Scientist: The target is ribonuclease UK114: MSGEVKREVFVETAPKPVGPYSQAVESGCFMFVSGQIPINPETGALEEGGFKESAKRALDNLKAIVEGAGYSMDDIVKVTVYITDISRFSEFNEVYREYFNRPYPARAVVGVAALPLGAPLEVEAVLYTCRRK

The starting antibody Fv, with VH and VL each numbered sequentially, is: VH: EVQLVQSGAEVKKPGASVKVSCKASGYTFTSFAIHWVRQAPGQGLEWIGYIVPESGRATYRRKFQGRVTMTADTSTSTVYMELSSLRSEDTAVYYCARVPLPFSPHKDAYWGQGTLVTVSS VL: DVQVTQSPSSLSASVGDRVTITCRSSQSSDNLFVLLYFSWYLHKPGKAPQLLIYEASKRASGVPDRFSGSGSGTDFTLTISSLQPEDFATYYCQQQDNGRLTFGQGTKVEIK

The two are predicted to dock like this:
């Protein structure tokens, strides 16, 4: 029903919230996706392996929310990436480019001191959701 | 109903190996890691490691690294734990388990019935 | 490596007693997240361990209301408000850290 200022998005195939936040929220023509850390849904723990495996998992978690909500990664207009080791930016880019087509979303990449659970990266996104009728 | 059913008791001599099986049913086998835990007589519970059936990757407690191997057979929904170079201290009941998952609606635990492994000359 | 120190190692109690068991985790990084990975188990000889509490304070399916868990940061407590005959068992706390499980040493609860 229209009448809500914001609407919760929940997708069964992505990590479930463990605190007072939503996986994503729609308001007007935008959807705001909460930051995704590389939780592996089969273990409930951070993805093992190297940095590229973690980047892939974080982006797969983002993709699960986006597509489970009925949208495409092509609907993303802004991505913000938090990395604890900024020297790995080029490794991140190698993984990242496989998830997007031109025109690419606007993007910020920020080095941070720490992330939840000691995660090596976190990815959040904003979608534009109007123009489909 | 979720069930984990283990192979029967084993008696082994020091220096041998033992391979314990754990057959899963009642859920999607490849969606959950399986842990192995043992209890020696008069001792507490001791974690050995886990395996992720989808990838076949295993993680072991450092104490067991080099002596334990975990494998999964997705066609039979069965995990295996093999412990080599057995000693008398390895005498224990060995359990397989599926534990509650953070970030998931799956908050139940399921344990196998246990497999007694006795190491004696 | 995460360590969990459980106390006491054993205790004697009567039916109807309030029983408290404690664990302290050596893990100190993200305290807010330690709660998600902390559980309590009951274990009787000849039986598989039984989950009592998950996420530090949530009762597992079918666990009676007399069992409660609490914790913050590195300190965790299991309380049995009124001990019943079926509650004489060994209890273990368990922390998961990065997929790895660590059990406390166990607390044997015996009839006084």
């Amino acid at each position: 029903m229209s009448g809500e200022v914001k609407r919760e998005v929940f997708v069964e195939t992505a990590p479930k919230p463990v605190g007072p936040y939503s996986q994503a929220v729609e308001s007007g023509c935008f959807m705001f996706v909460s930051g995704q850390i590389p939780i592996n849904p089969e273990t409930g723990a951070l993805e093992e392996g190297g940095f590229k495996e973690s980047a892939k998992r974080a982006l797969d978690n983002l993709k699960a929310i986006v597509e489970g909500a009925g949208y495409s990664m092509d609907d993303i207009v802004k991505v913000t990436v938090y990395i604890t080791d900024i020297s790995r930016f080029s490794e991140f880019n190698e993984v990242y480019r496989e998830y997007f087509n031109r025109p690419y979303p606007a993007r910020a990449v920020v080095g941070v001191a720490a992330l939840p659970l000691g995660a090596p990266l976190e990815v959040e996104a904003v979608l534009y959701t109007c123009r489909r009728k | 109903e979720v069930q984990l059913v283990q192979s029967g008791a084993e008696v082994k001599k020091p220096g041998a190996s033992v391979k314990v099986s754990c057959k899963a049913s009642g859920y999607t086998f490849t969606s959950f890691a399986i842990h192995w835990v043992r209890q020696a007589p008069g001792q507490g519970l001791e974690w050995i490691g886990y395996i992720v059936p989808e990838s076949g990757r295993a993680t072991y407690r450092r104490k067991f690294q080099g002596r334990v191997t975990m494998t999964a057979d997705t066609s039979t929904s069965t995990v295996y734990m093999e412990l080599s170079s057995l000693r008398s201290e390895d005498t224990a009941v060995y359990y397989c388990a599926r534990v509650p998952l953070p970030f998931s609606p799956h908050k139940d635990a399921y344990w196998g019935q246990g497999t007694l492994v006795t190491v004696s000359s | 490596d995460v360590q969990v120190t459980q106390s006491p190692s054993s205790l004697s109690a009567s039916v109807g007693d309030r029983v408290t068991i404690t664990c302290r985790s050596s893990q100190s990084s993200d305290n807010l997240f330690v709660l998600l990975y902390f559980s309590w188990y009951l274990h009787k000889p000849g039986k598989a361990p039984q989950l009592l509490i998950y996420e530090a304070s949530k009762r597992a399916s079918g666990v009676p209301d007399r069992f409660s868990g609490s914790g913050s940061g590195t300190d965790f407590t299991l309380t049995i408000s009124s001990l019943q005959p079926e509650d004489f068992a060994t209890y273990y706390c368990q922390q998961q850290d990065n997929g790895r499980l660590t059990f406390g040493q166990g607390t044997k609860v015996e009839i006084k």

Colleague: All the structures and binding effects we discuss are predicted, and none is measured.

Scientist: What does VH T30Y do? The threonine, in CDR-H1, only grazes target E42.

Colleague: The mutant ranks far lower than the start, which remains the incumbent. It has no reliably modelled binding position, so its contacts are unknown. The large ring may not fit beside the target's loop.

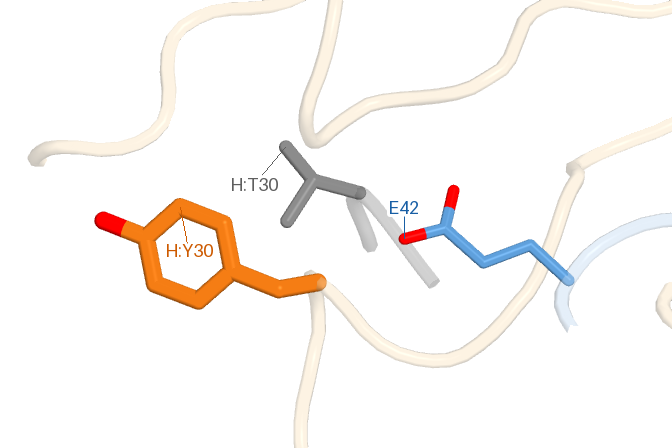
VH T30Y near target E42, with the old side chain gray, the new one orange and the target blue. Throughout, dashed lines are the polar contacts of just the one model drawn; some don't hold up in repeat predictions, and the text doesn't count them.

Scientist: And VL D30N, where the CDR-L1 aspartate brushes target L117 and G118?

Colleague: That is predicted to be neutral, so it is not kept. The asparagine makes no lasting target contact, suggesting that the charge here matters little.

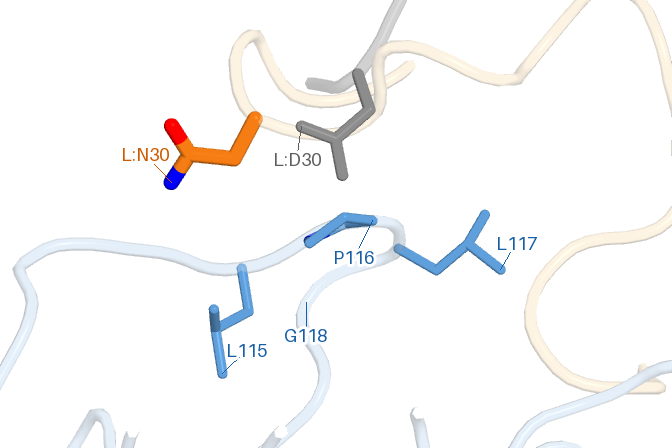
VL D30N beside target L115, P116, L117 and G118.

Scientist: VH A109, in CDR-H3, has no consistent contact with the target. How does A109S fare?

Colleague: It ranks about level, and the start stays. The serine also stays off the target. Elsewhere VH A33 comes to rest against target T43, with no apparent benefit.

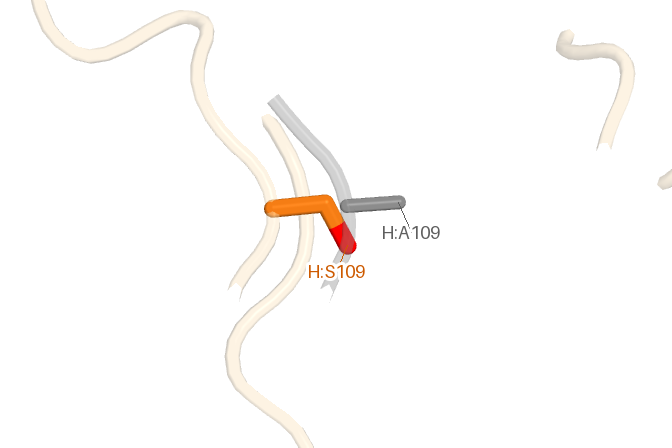
VH A109S, with no target residue close enough to draw.

Scientist: What about VH E54S? That CDR-H2 glutamate lies close to another negative charge, target E42.

Colleague: The mutant ranks higher and becomes the incumbent. The serine hydrogen-bonds to E42, so a repulsion has probably given way to an attraction. That seems to outweigh losing the hydrogen bond from VL Q96 to the backbone of target T43.

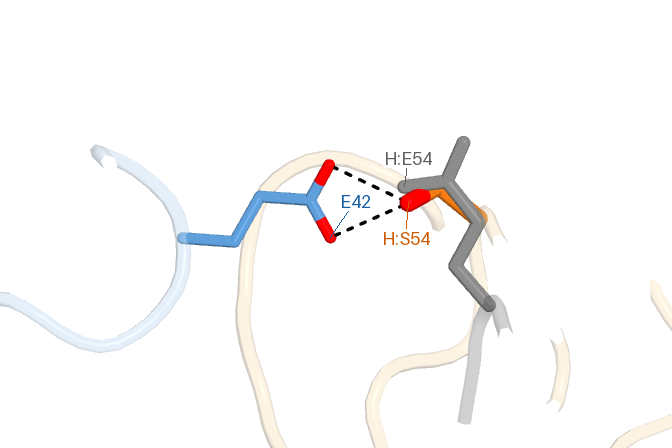
VH E54S next to target E42.

Scientist: With E54S in place, what happens with VH V52T? The CDR-H2 valine rests against the same target E42.

Colleague: The ranking hardly moves, and valine stays. Threonine only skims target E42 and T43, but it has valine's branched shape, which may be why it is tolerated.

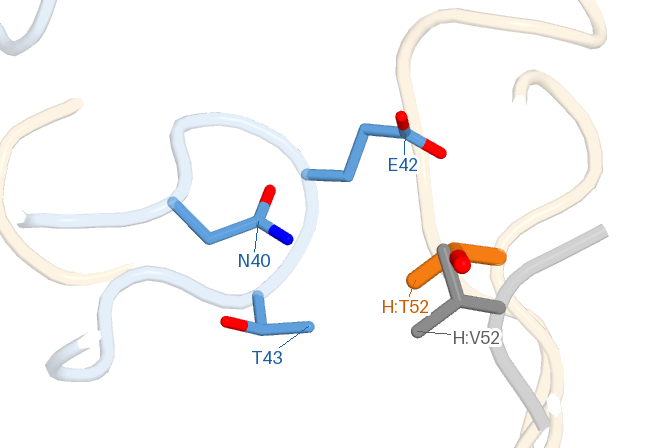
VH V52T with target N40, E42 and T43.

Scientist: And if that valine against target E42 becomes asparagine, VH V52N?

Colleague: This is predicted to be strongly deleterious and is dropped. No dependable model of the complex emerges. Asparagine is more polar than valine or threonine and branches farther from the backbone, so the site may need their compact shape.

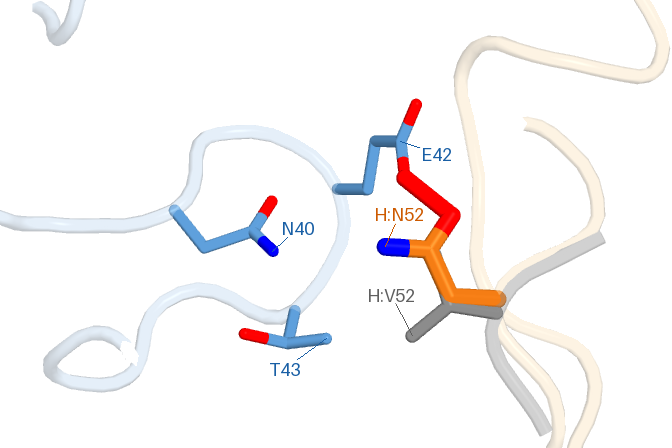
VH V52N with target N40, E42 and T43.

Scientist: VL N98, in CDR-L3, makes glancing contact with target A45, L46 and E48. What does N98S give?

Colleague: It is predicted to be neutral, leaving the incumbent unchanged. Serine still brushes A45 and E48, and VL Q96 regains its hydrogen bond to the backbone of target T43. One small polar residue can apparently stand in for another.

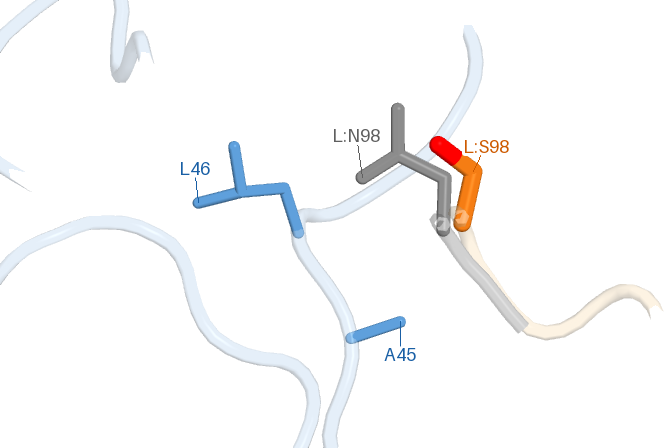
VL N98S beside target A45 and L46.

Scientist: How about VH S54Y, replacing the serine that hydrogen-bonds to target E42?

Colleague: It ranks far lower, so serine stays. The antibody cannot be placed on the target with confidence. Tyrosine also has a hydroxyl, but carries it on a long, rigid side chain that probably lacks room here.

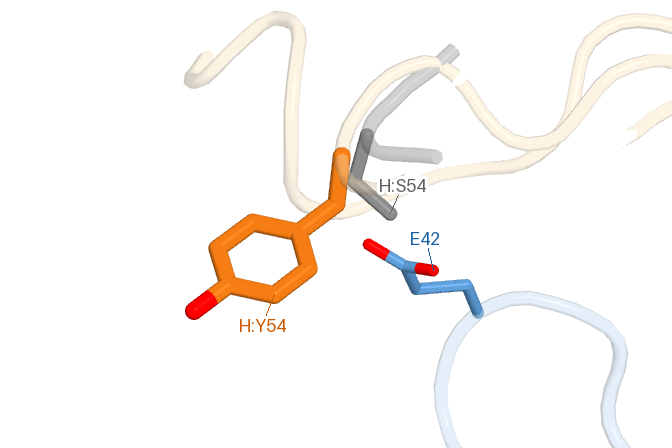
VH S54Y next to target E42.

Scientist: In the incumbent, VH P105 of CDR-H3 just reaches target E12 and K16. What comes of P105V?

Colleague: The mutation is predicted to be beneficial, making VH E54S/P105V the incumbent. Valine nestles against target F10, E12 and K16, although VL Y37 loses its hydrogen bond to the backbone of target G44. The gain likely comes from nonpolar contact with the F10 ring and the hydrocarbon parts of the charged side chains.

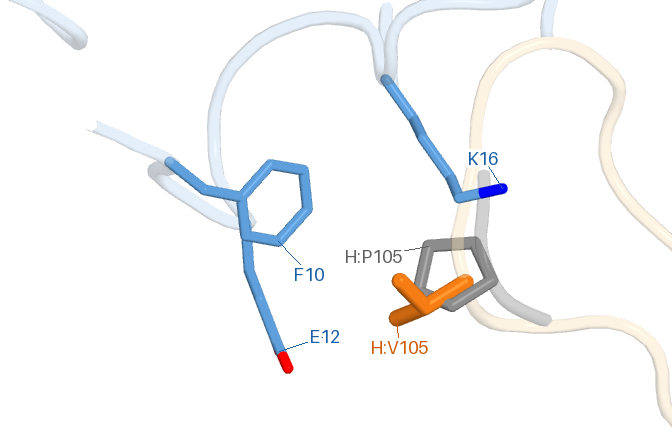
VH P105V among target F10, E12 and K16.

Scientist: Also in CDR-H3, VH L101 lies against target E42 and T43. What does L101W do?

Colleague: That mutant ranks far lower and is set aside. Tryptophan spreads across target P41, E42, T43 and G44, and VL Y37 recovers its hydrogen bond. However, VH P102 loses its packing with target G44, as does VL F33 with target V18. The bulky ring may unseat the surrounding loops.

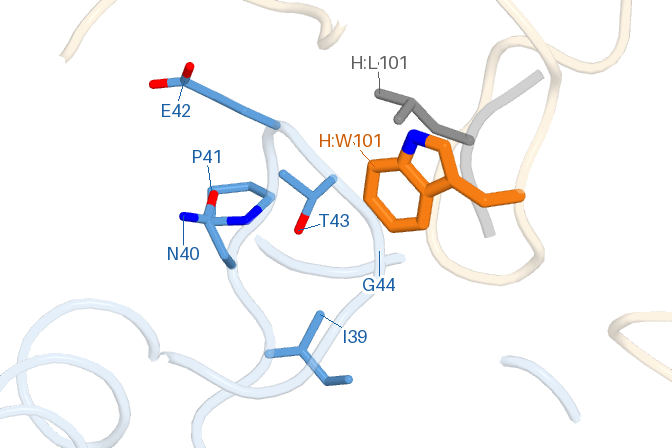
VH L101W along the target stretch from I39 to G44.

Scientist: What does VH V52T do now that P105V is present? The valine still leans on target E42.

Colleague: Again it is predicted to be neutral and is not kept. Here threonine preserves the packing against E42, consistent with shape mattering most. VL Y37 regains its hydrogen bond to target G44, while VL N98 loses one that it makes to the backbone of target L46 in this incumbent.

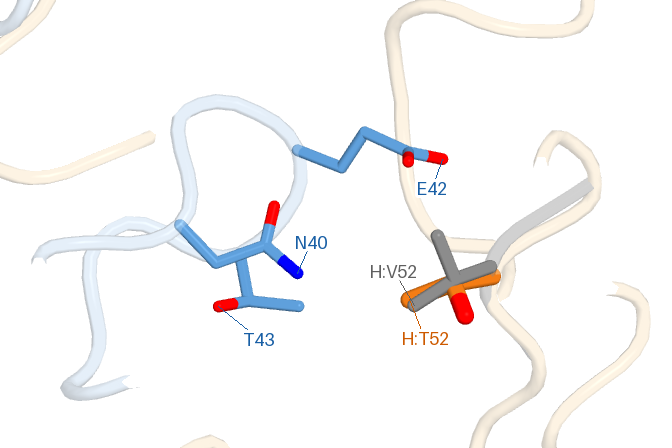
VH V52T shown with target N40, E42 and T43.

Scientist: And VH L101S, shrinking the leucine that contacts target E42 and T43?

Colleague: It ranks about the same, so leucine remains. Serine only grazes target P41, T43 and G44. Packing is lost between VH V52 and target E42, VH P102 and target G44, and VL F33 and target V18. New contacts may compensate: VL F33 meets target G118, VL L35 meets target V18, and VL E55 forms a salt bridge with target K16.

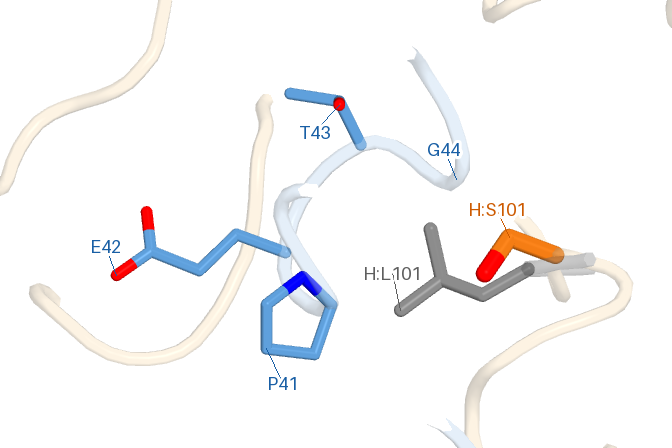
VH L101S near target P41, E42, T43 and G44.

Scientist: What about VL Y37M? In the incumbent, this CDR-L1 tyrosine has only light contact with target G44 and L117.

Colleague: It ranks higher, and the mutation joins the incumbent. Methionine has no persistent target contact, so the contacts do not explain the gain.

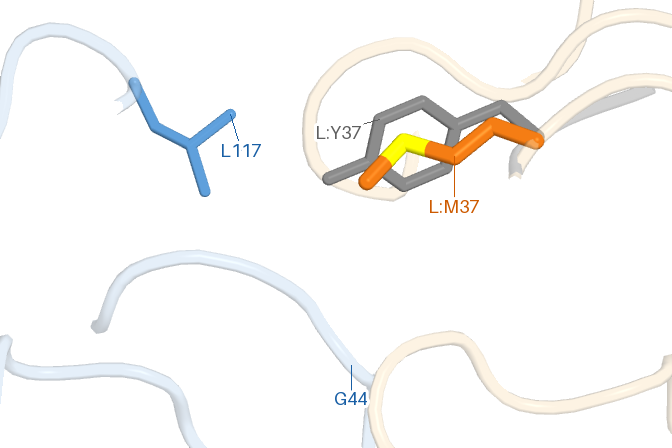
VL Y37M near target G44 and L117.

Scientist: VH A33, in CDR-H1, sits against target T43 and shares a backbone-to-backbone hydrogen bond with target E42. How does A33N fare?

Colleague: It is predicted to be strongly deleterious, and alanine stays. The modelled complex is too uncertain to read. A backbone hydrogen bond needs the chains close together, which probably leaves little room for a larger side chain.

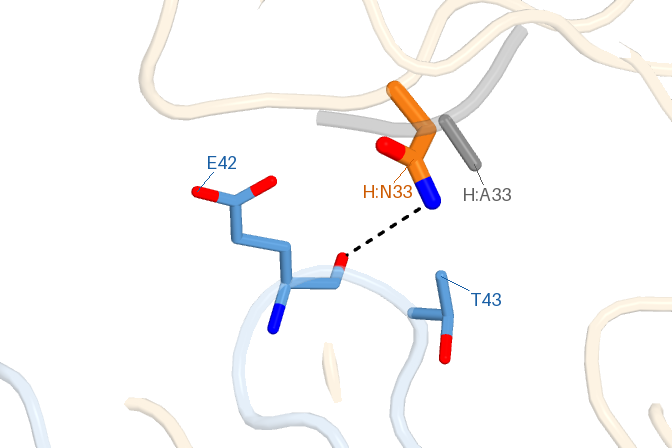
VH A33N beside target E42 and T43.

Scientist: And VL N98V? The asparagine now rests against target A45 and L46 and hydrogen-bonds to the L46 backbone.

Colleague: The mutant ranks far lower and is not adopted. Valine merely brushes target A45, L46 and E48, although VH T59 gains packing and a hydrogen bond with E48. Serine was tolerated in an earlier incumbent without bonding to L46, so the cause may be valine's nonpolar, branched side chain as much as the missing bond.

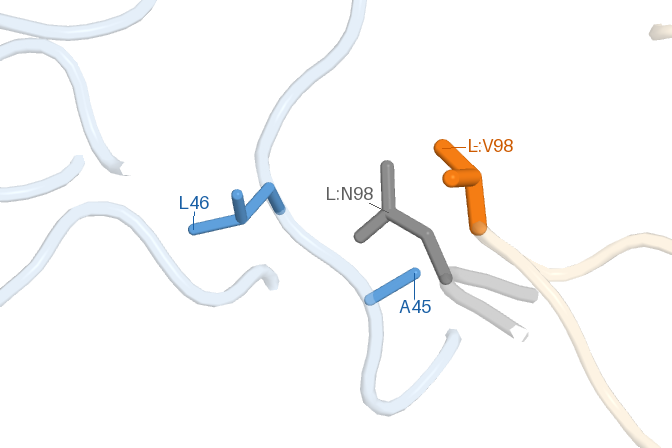
VL N98V beside target A45 and L46.

Scientist: Which design ranks highest overall?

Colleague: VH E54S/P105V with VL Y37M. It ranks far higher than the start, and its interface is predicted with confidence: VH: EVQLVQSGAEVKKPGASVKVSCKASGYTFTSFAIHWVRQAPGQGLEWIGYIVPSSGRATYRRKFQGRVTMTADTSTSTVYMELSSLRSEDTAVYYCARVPLPFSVHKDAYWGQGTLVTVSS VL: DVQVTQSPSSLSASVGDRVTITCRSSQSSDNLFVLLMFSWYLHKPGKAPQLLIYEASKRASGVPDRFSGSGSGTDFTLTISSLQPEDFATYYCQQQDNGRLTFGQGTKVEIK

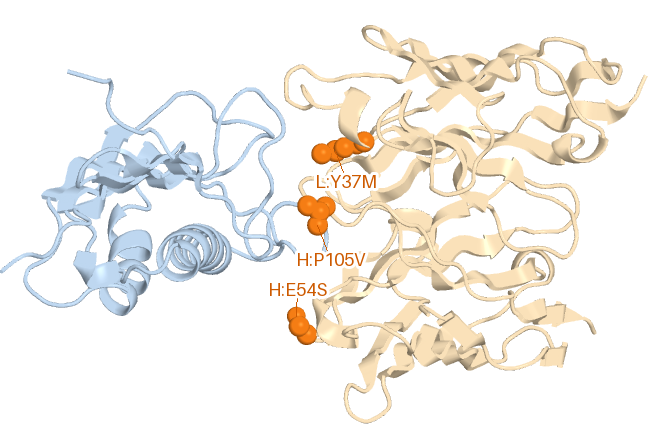
The final complex, with the target pale blue, the antibody pale orange and the side chains of VH E54S/P105V and VL Y37M as orange spheres.

Scientist: So what does this target want from a binder?

Colleague: The predictions favor nonpolar packing against its loops. VH F103 covers target P15, V18, I39, G44 and L117 and shares a backbone hydrogen bond with target K16. VL F33 meets target V18, P116 and L117, and VL L36 also meets V18. These antibody positions are never varied, so their importance is inferred from contacts. Valine is preferred to proline at VH 105, beside target F10.

Around target E42 and T43, where VH Y50 also packs, the predictions favor compact residues at the varied sites: alanine at VH 33, valine or threonine at VH 52, and a small hydrogen-bond donor at VH 54. VH 101 accepts leucine or serine, VL 98 suits a small polar residue, and VL 37 prefers methionine to tyrosine for unclear reasons.

They disfavor a negative charge facing target E42, large aromatics at VH 30, 54 or 101, asparagine at VH 33 or 52, and valine at VL 98.